# A Minibinder for a Bleomycin Resistance Protein, Mutation by Mutation

A tryptophan, set between a proline and a glycine in a loop, was the most distinctive residue of this site on the bleomycin resistance protein from Bacteroidota. The site also took in several strands of mixed charged and nonpolar character, and another loop bearing an aspartate. The binder was a helical design of 82 residues.

Target sequence: MLTSVVPKLPFINKQETVNFYVNQLGFTLRSDYGDYLIMDKDGVELHFFSFPTIVPAKSDFMIYVRVDSDIESLFEKCRQGSSAVKIISRLESKPWGQKEFAIADPNGTCLTFGEAYS

Starting binder: GDDDDDDEESMVARHERAEAARLAEFERHVEEFLAAGFDVEEVLSLPEEEQRRKIVAFRETHFPPVYEYMSLAILDRLEELQ

Predicted structure:
Amino acid sequence: MLTSVVPKLPFINKQETVNFYVNQLGFTLRSDYGDYLIMDKDGVELHFFSFPTIVPAKSDFMIYVRVDSDIESLFEKCRQGSSAVKIISRLESKPWGQKEFAIADPNGTCLTFGEAYS
Amino acid sequence: GDDDDDDEESMVARHERAEAARLAEFERHVEEFLAAGFDVEEVLSLPEEEQRRKIVAFRETHFPPVYEYMSLAILDRLEELQ
């Protein structure tokens, strides 16, 4: 029985990436090995590897994060954040039964958040 | 625009392509329910609590691996298609 999956995501600038996930999204920095970071929030664990030559606008890194409640508050925090938070798609109810929004982190990773509404 | 800032358009385009794939998958499930004989008119004539129970039971019988969270959304779409 598989028990979990842990995305491995790129970062260019450590301080910028930590600031985004910790301060904007409320993650906790668990480990900093210099070129490898581990962060978690609410049982969601992410790893980050140094990839200084990635081009953010051309990145194909994407994750989908399921939200169990209060996605509106999470979206509002992202909307009120610094201009460095790029909103790709604002919070909307989708035909497939999810209320969703999407943002890009500083490294071009697309994070889509979805909460079931039906 | 088609200016020199194509990189931002690529990121949005990838997101839109993923959404289009999600919509196409959802539409296939709606069509599968109809093809399997889900009686939309009968179910919509019932109280809402019974409608939910009927669509969930139909999904469990015919399409066990179909995402449970889609059941009510599928019913809403089937109602719209009436």

All structures and outcomes described here were computed, and none was checked by experiment.

In the starting model, the binder's helix 1 ran from the target's A57–D60 loop across the strands to W96, which helix 4 also touched. Each trial mutated the parent, meaning the best binder design up to that point, and was judged against it.

## Trial 1: E19->R, R22->E and L72->V

In helix 1, E19 and R22 formed salt bridges with target K94 and E100 respectively, and both lay against W96. In helix 4, L72 grazed target S118. The predicted effect on affinity was severely detrimental. The variant could not be placed reliably, possibly because the two reversals set like charges face to face, although no mutation was tested separately.

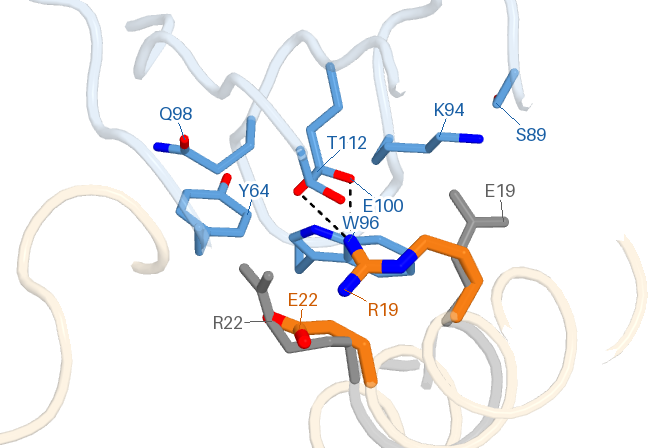
E19->R and R22->E near target K94, W96 and E100, with old side chains gray, new ones orange and target residues blue. Each close-up shows one of several predicted models, with close polar atoms joined by dashes; the text goes by what most predictions agree on, which may be fewer bonds.

## Trial 2: A73->Y

The methyl group of A73, in helix 4, rested on target W96. Frankly, the tyrosine mutant looked like a long step backward in the model. No dependable binding arrangement emerged, suggesting that a phenol ring did not fit where the methyl had.

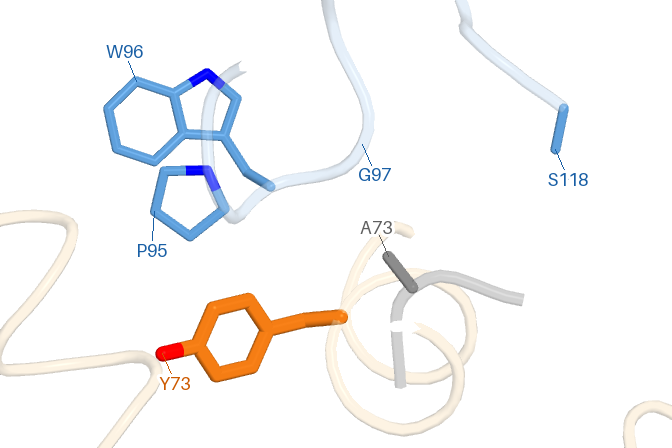
A73->Y beside target P95, W96 and G97.

## Trial 3: M70->E

M70, in helix 4, only brushed target W96. The verdict on this variant was that it was predicted to bind better, and it became the parent. Glutamate touched W96 just as lightly, while binder Y69 gained contact with that ring and binder R22 lost its salt bridge to target E100. A charged group may have suited this peripheral position, but the contacts gave no clear explanation.

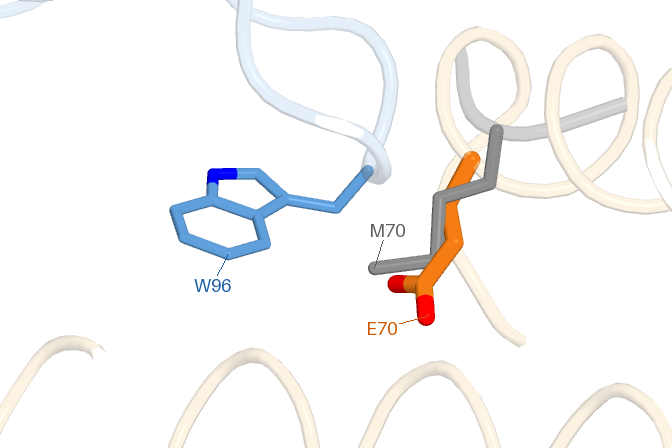
M70->E beside target W96.

## Trial 4: V12->E

V12, in helix 1, made glancing contact with target I88. Predicted binding after the mutation was weaker, and the parent was kept. The glutamate did form a salt bridge with target K86, but exposed ion pairs compete with water, and this one perhaps offered too little on its own.

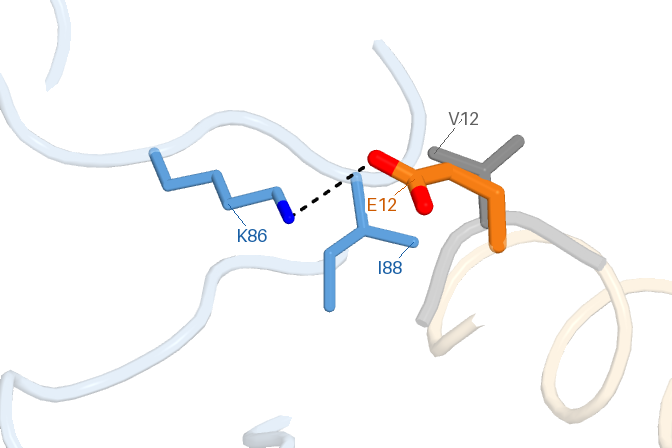
V12->E near target K86 and I88.

## Trial 5: H15->V

H15, in helix 1, lay against the target's strand residues I88 and S89. The computed effect of valine on affinity was detrimental. It kept the I88 contact and reached target A102 but lost S89, so a small branched group probably covered this surface less well than the imidazole ring.

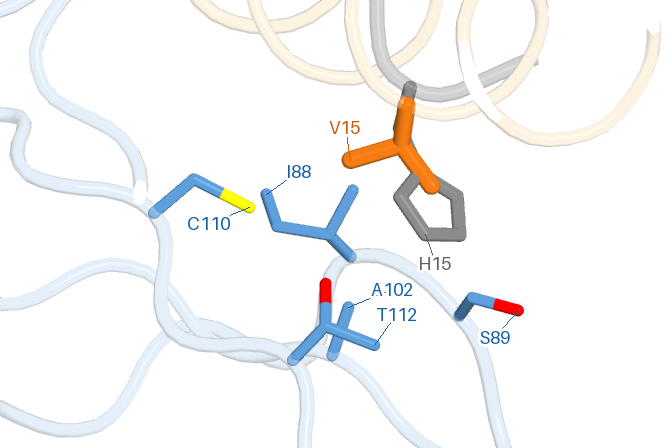
H15->V among target I88, S89 and A102.

## Trial 6: S71->A

S71, in helix 4, had no persistent contact with the target. The alanine mutant looked like an improvement in the prediction and was carried forward. It made no lasting contact either. Alanine favors helices more than serine does, so it may have steadied the segment carrying binder Y69 and A73.

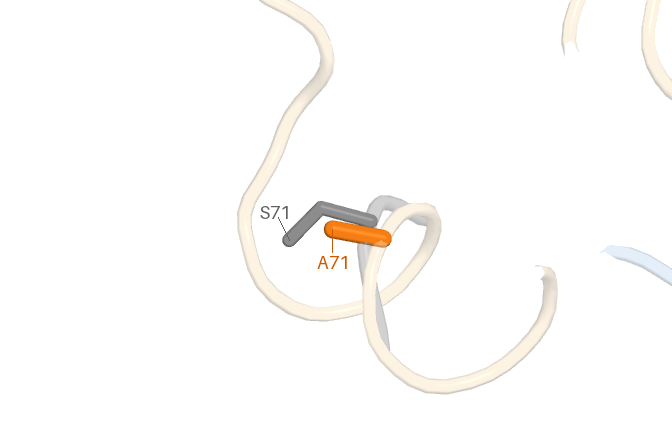
S71->A, with no target residue near enough to be drawn.

## Trial 7: Y69->K

Y69, in helix 4, spread across target W96, G97, Q98 and A116. As for the lysine variant, it was expected to bind far worse. Only the A116 contact survived, and binder L72 lost its packing against target S118. A flexible, charged chain apparently could not replace the broad aromatic face.

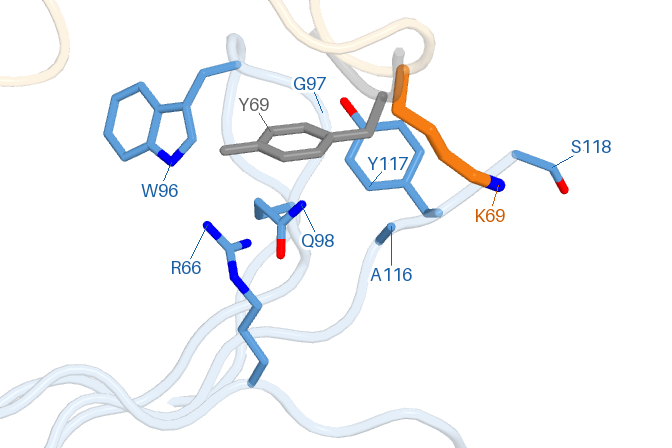
Y69->K near target W96, G97, Q98 and A116.

## Trial 8: E19->V

Binder E19 paired with target K94 and leaned on W96, while lying close to the like-charged E100. Modelled binding after the change to valine was weaker. Valine scarcely reached K94 or W96, and in this parent the loss of both interactions seemed to outweigh any relief from repulsion.

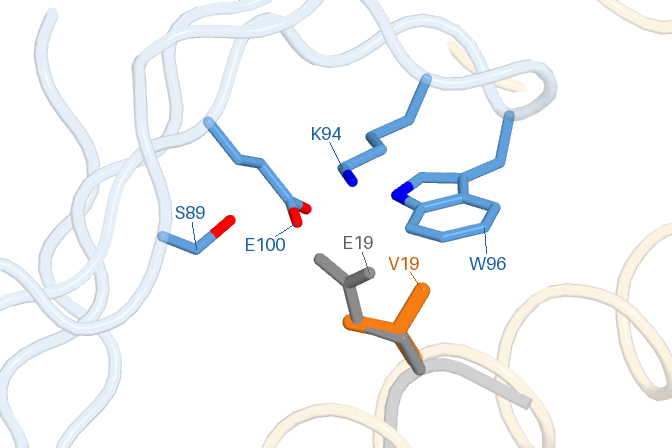
E19->V near target K94, W96 and E100.

## Trial 9: L23->A, F26->W and R52->K

In helix 1, L23 touched target P95, and F26 covered both P95 and W96. R52, in helix 3, skimmed target S118. The expected effect on affinity was strongly detrimental, and no credible complex was obtained. Shrinking one hydrophobic side chain while enlarging its neighbor may have spoiled the fit around the loop, though the mutations could not be judged individually.

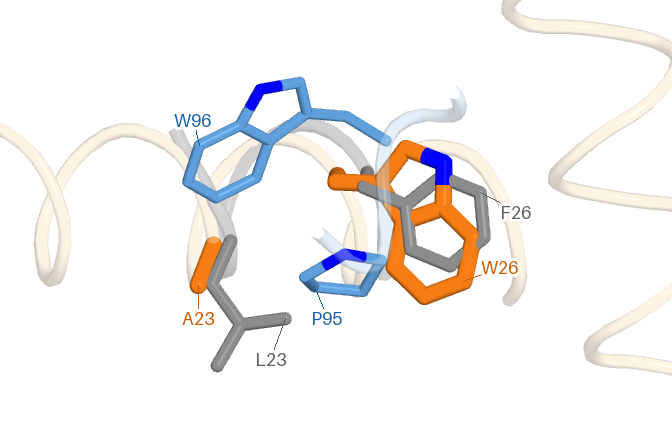
L23->A and F26->W beside target P95 and W96.

## Trial 10: R14->K

R14, in helix 1, hydrogen-bonded to the backbone of target A57 and S59 and formed a salt bridge with D60. In the model, the lysine mutant looked like a wash, and arginine stayed. Lysine lost the hydrogen bonds but held the salt bridge, suggesting that positive charge was the main requirement.

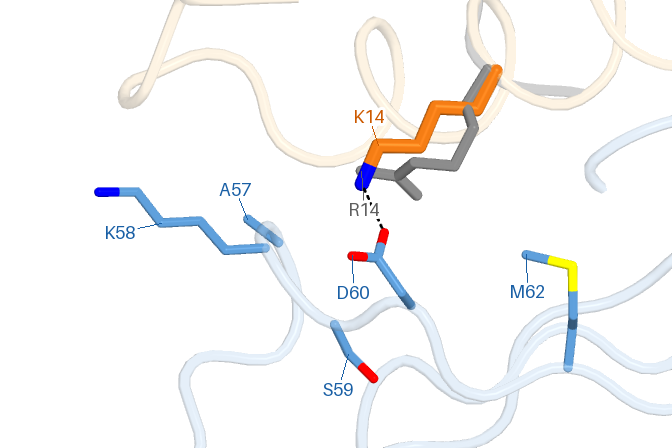
R14->K near target A57, S59 and D60.

## Trial 11: V12->A, R14->K and E68->K

Binder V12 grazed target I88, binder R14 engaged the target's A57–D60 loop, and E68 in helix 4 had no regular partner. The upshot was a variant predicted to bind worse. A12 still grazed I88, K14 held S59 and D60, and K68 found no partner. Binder L23 gained target W96, but binder Y69 left W96, G97 and Q98 for target R66. That shift was a plausible cause, and since R14->K alone had been neutral, suspicion fell on the other mutations or the combination.

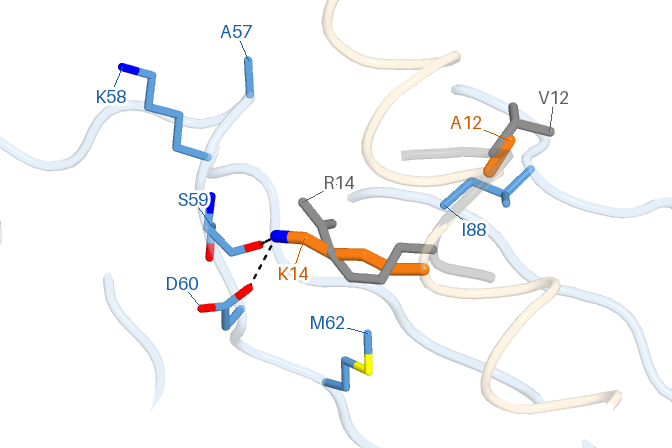
V12->A and R14->K near target S59, D60 and I88.

## Trial 12: E9->D

E9, in the loop before helix 1, had no settled contact with the target. Computed binding after the mutation was about the same, so the parent stood. Aspartate was equally unengaged, and shortening a free side chain without altering its charge presumably mattered little.

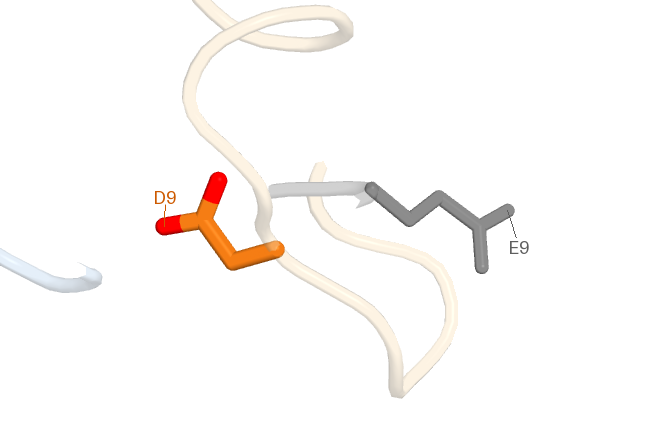
E9->D, with the old binder laid onto the new pose and no target residue close enough to draw.

## Trial 13: H15->D

The ring of binder H15 sat on target I88 and S89. The modelled effect of aspartate on affinity was detrimental. It retained only I88, and binder R14 lost its hydrogen bond to target A57. Binder E19 now packed against target K94 and lay near E92 instead of E100. Like valine, aspartate was probably too small a substitute for the ring.

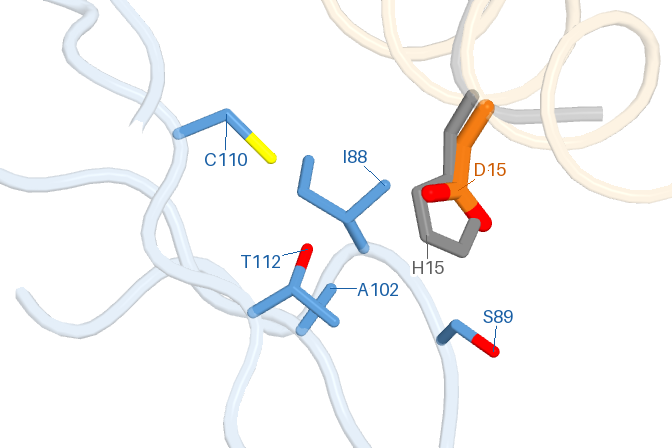
H15->D among target I88, S89 and C110.

## Trial 14: A73->W

Binder A73 sat directly against target W96. The tryptophan mutant looked like a major step backward in the calculation, which gave it no trustworthy position on the target. Together with the tyrosine result, this implied too little room for an aromatic side chain.

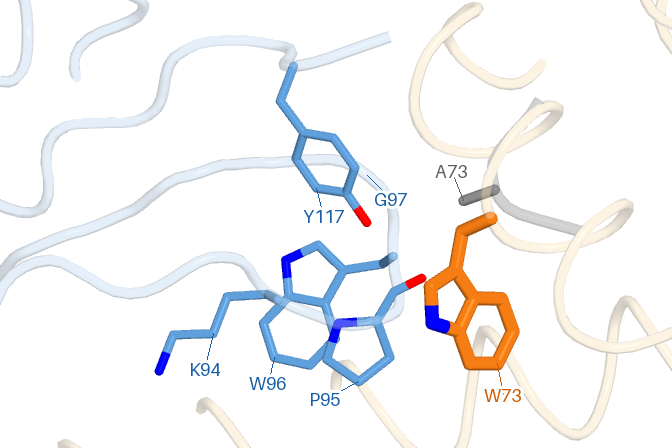
A73->W near target P95, W96 and G97, with the variant laid onto the earlier design's pose.

## Trial 15: L72->F

Binder L72 lay against S118, the last residue of the target chain. The finding for this variant was that it was predicted to bind about as well, and leucine was retained. Phenylalanine made the same contact, while binder L23 picked up target W96. This edge of the site seemed open enough for either side chain.

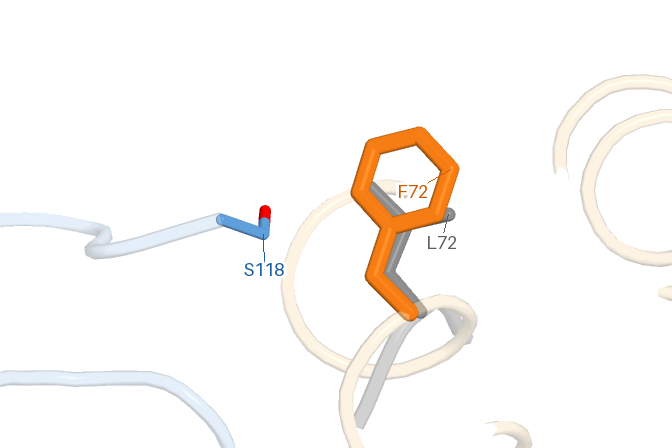
L72->F beside target S118.

## Trial 16: E19->M

Binder E19 bridged to target K94 and touched W96, with E100 nearby. Predicted binding after the change to methionine was weaker. The W96 contact remained but the salt bridge was gone, suggesting that nonpolar packing alone did not replace glutamate in this parent.

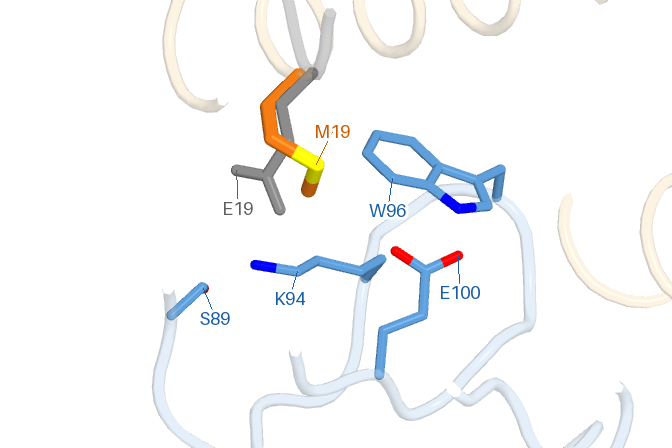
E19->M near target K94, W96 and E100.

## Trial 17: M11->I, V12->E and R14->K

Early in helix 1, M11 rested on target I88, V12 brushed it, and R14 bonded to target A57, S59 and D60. The predicted effect on affinity was beneficial, and all three mutations passed into the parent.

I11 kept I88, added packing against target K58 and S59, and made a main-chain hydrogen bond with the backbone of A57. E12 paired with target K86, while K14 bonded to the backbone of K58 and S59 and kept the D60 salt bridge. Binder E8 gained a backbone hydrogen bond to target K58, and binder L23 gained W96, although binder H15 and E19 lost their packing on S89 and W96 respectively.

Closer engagement of the target's A57–D60 loop was the likely benefit. Alone, V12->E had been unfavorable and R14->K neutral, which pointed to isoleucine or to cooperation among the three, but M11->I was never isolated.

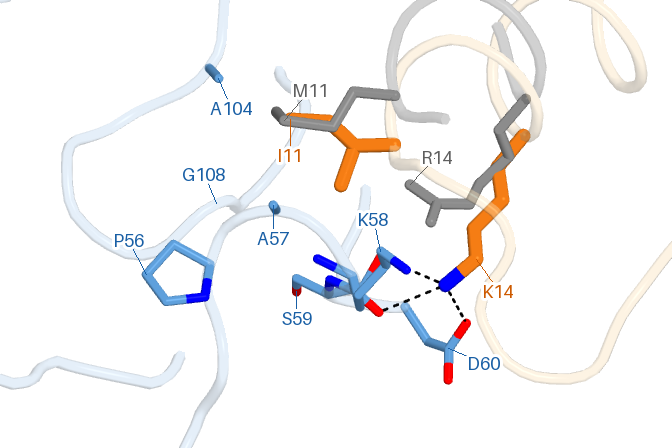
M11->I and R14->K along target A57, K58, S59 and D60.

## Trial 18: E19->V

In the new parent, E19 still paired with target K94 near E100, but no longer leaned on W96. The valine mutant looked like a wash in the prediction and was not adopted. Valine again only grazed K94 and W96, while binder H15 gained target A102. The contrast with trial 8 suggested that glutamate's value depended on its surroundings, perhaps because it now had less packing to lose.

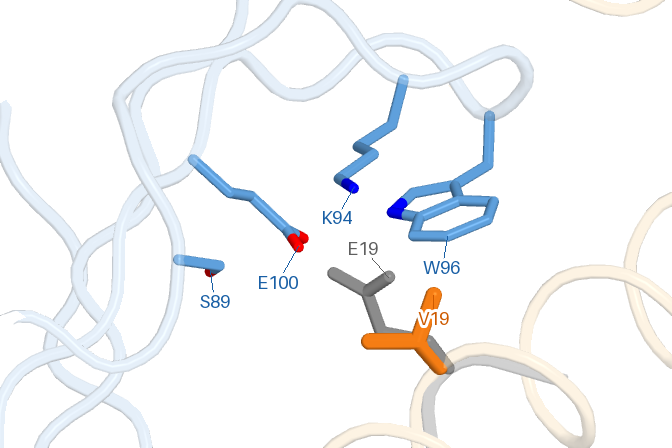
E19->V among target S89, K94, W96 and E100.

## Trial 19: E9->R, E19->M and R22->L

Binder E9 now skimmed target A57 and K58, E19 paired with target K94, and R22 lay on target W96. The result was a variant expected to bind far worse, with no reliable placement from which to read contacts. Removing two charged residues beside target K94 and E100 may have contributed, but the mutations' shares could not be separated.

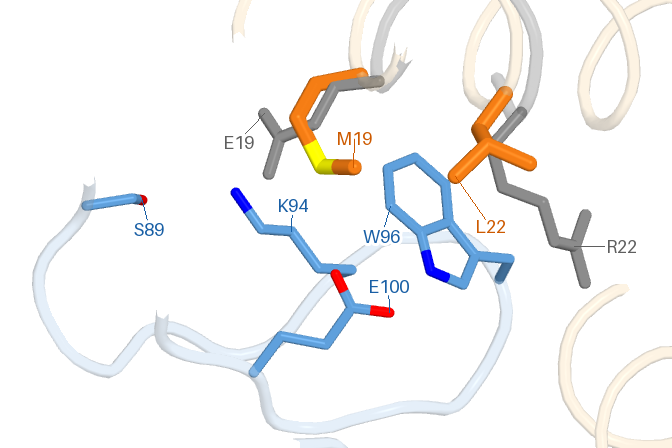
E19->M and R22->L near target K94, W96 and E100.

## The final design

The best design came from trial 17 and carried M11->I, V12->E, R14->K, M70->E and S71->A. It was predicted to be far better than the starting binder, and its interface was modelled with confidence.

Final binder: GDDDDDDEESIEAKHERAEAARLAEFERHVEEFLAAGFDVEEVLSLPEEEQRRKIVAFRETHFPPVYEYEALAILDRLEELQ

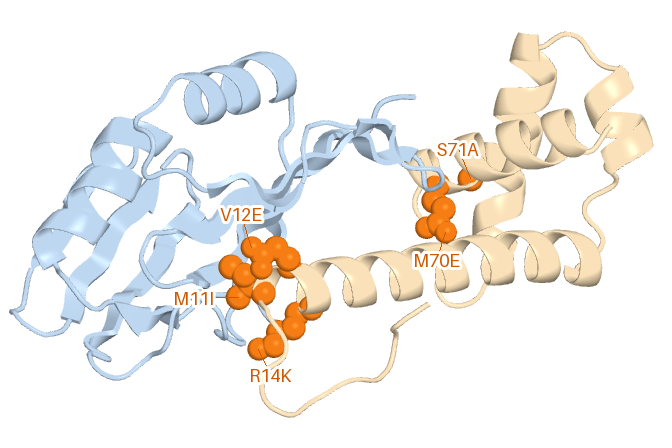
The final complex, with the target pale blue, the binder pale orange and side chains that differ from the start as orange spheres.

## What the target asked of a binder

The predictions favored a close fit around target P95 and W96, supplied by binder R22, hydrophobic L23 and F26, aromatic Y69 and small A73. The clearest things to avoid were a large ring at 73 and lysine at 69. Every variant that altered 22, 23 or 26 also fared badly, though always with several mutations at once.

Over the target's strands, the models preferred histidine at binder position 15 to valine or aspartate. Glutamate at 19, facing target K94, was never bettered, although valine matched it in one parent. At the target's A57–D60 loop, either arginine or lysine at binder position 14 served to pair with D60. Isoleucine at 11, glutamate at 12 and lysine at 14 were favored as a set, whereas adding the salt bridge to target K86 by itself was not.

Finally, the predictions favored glutamate at binder position 70 and alanine at 71, where side chains that hardly met the target may have supported those that did.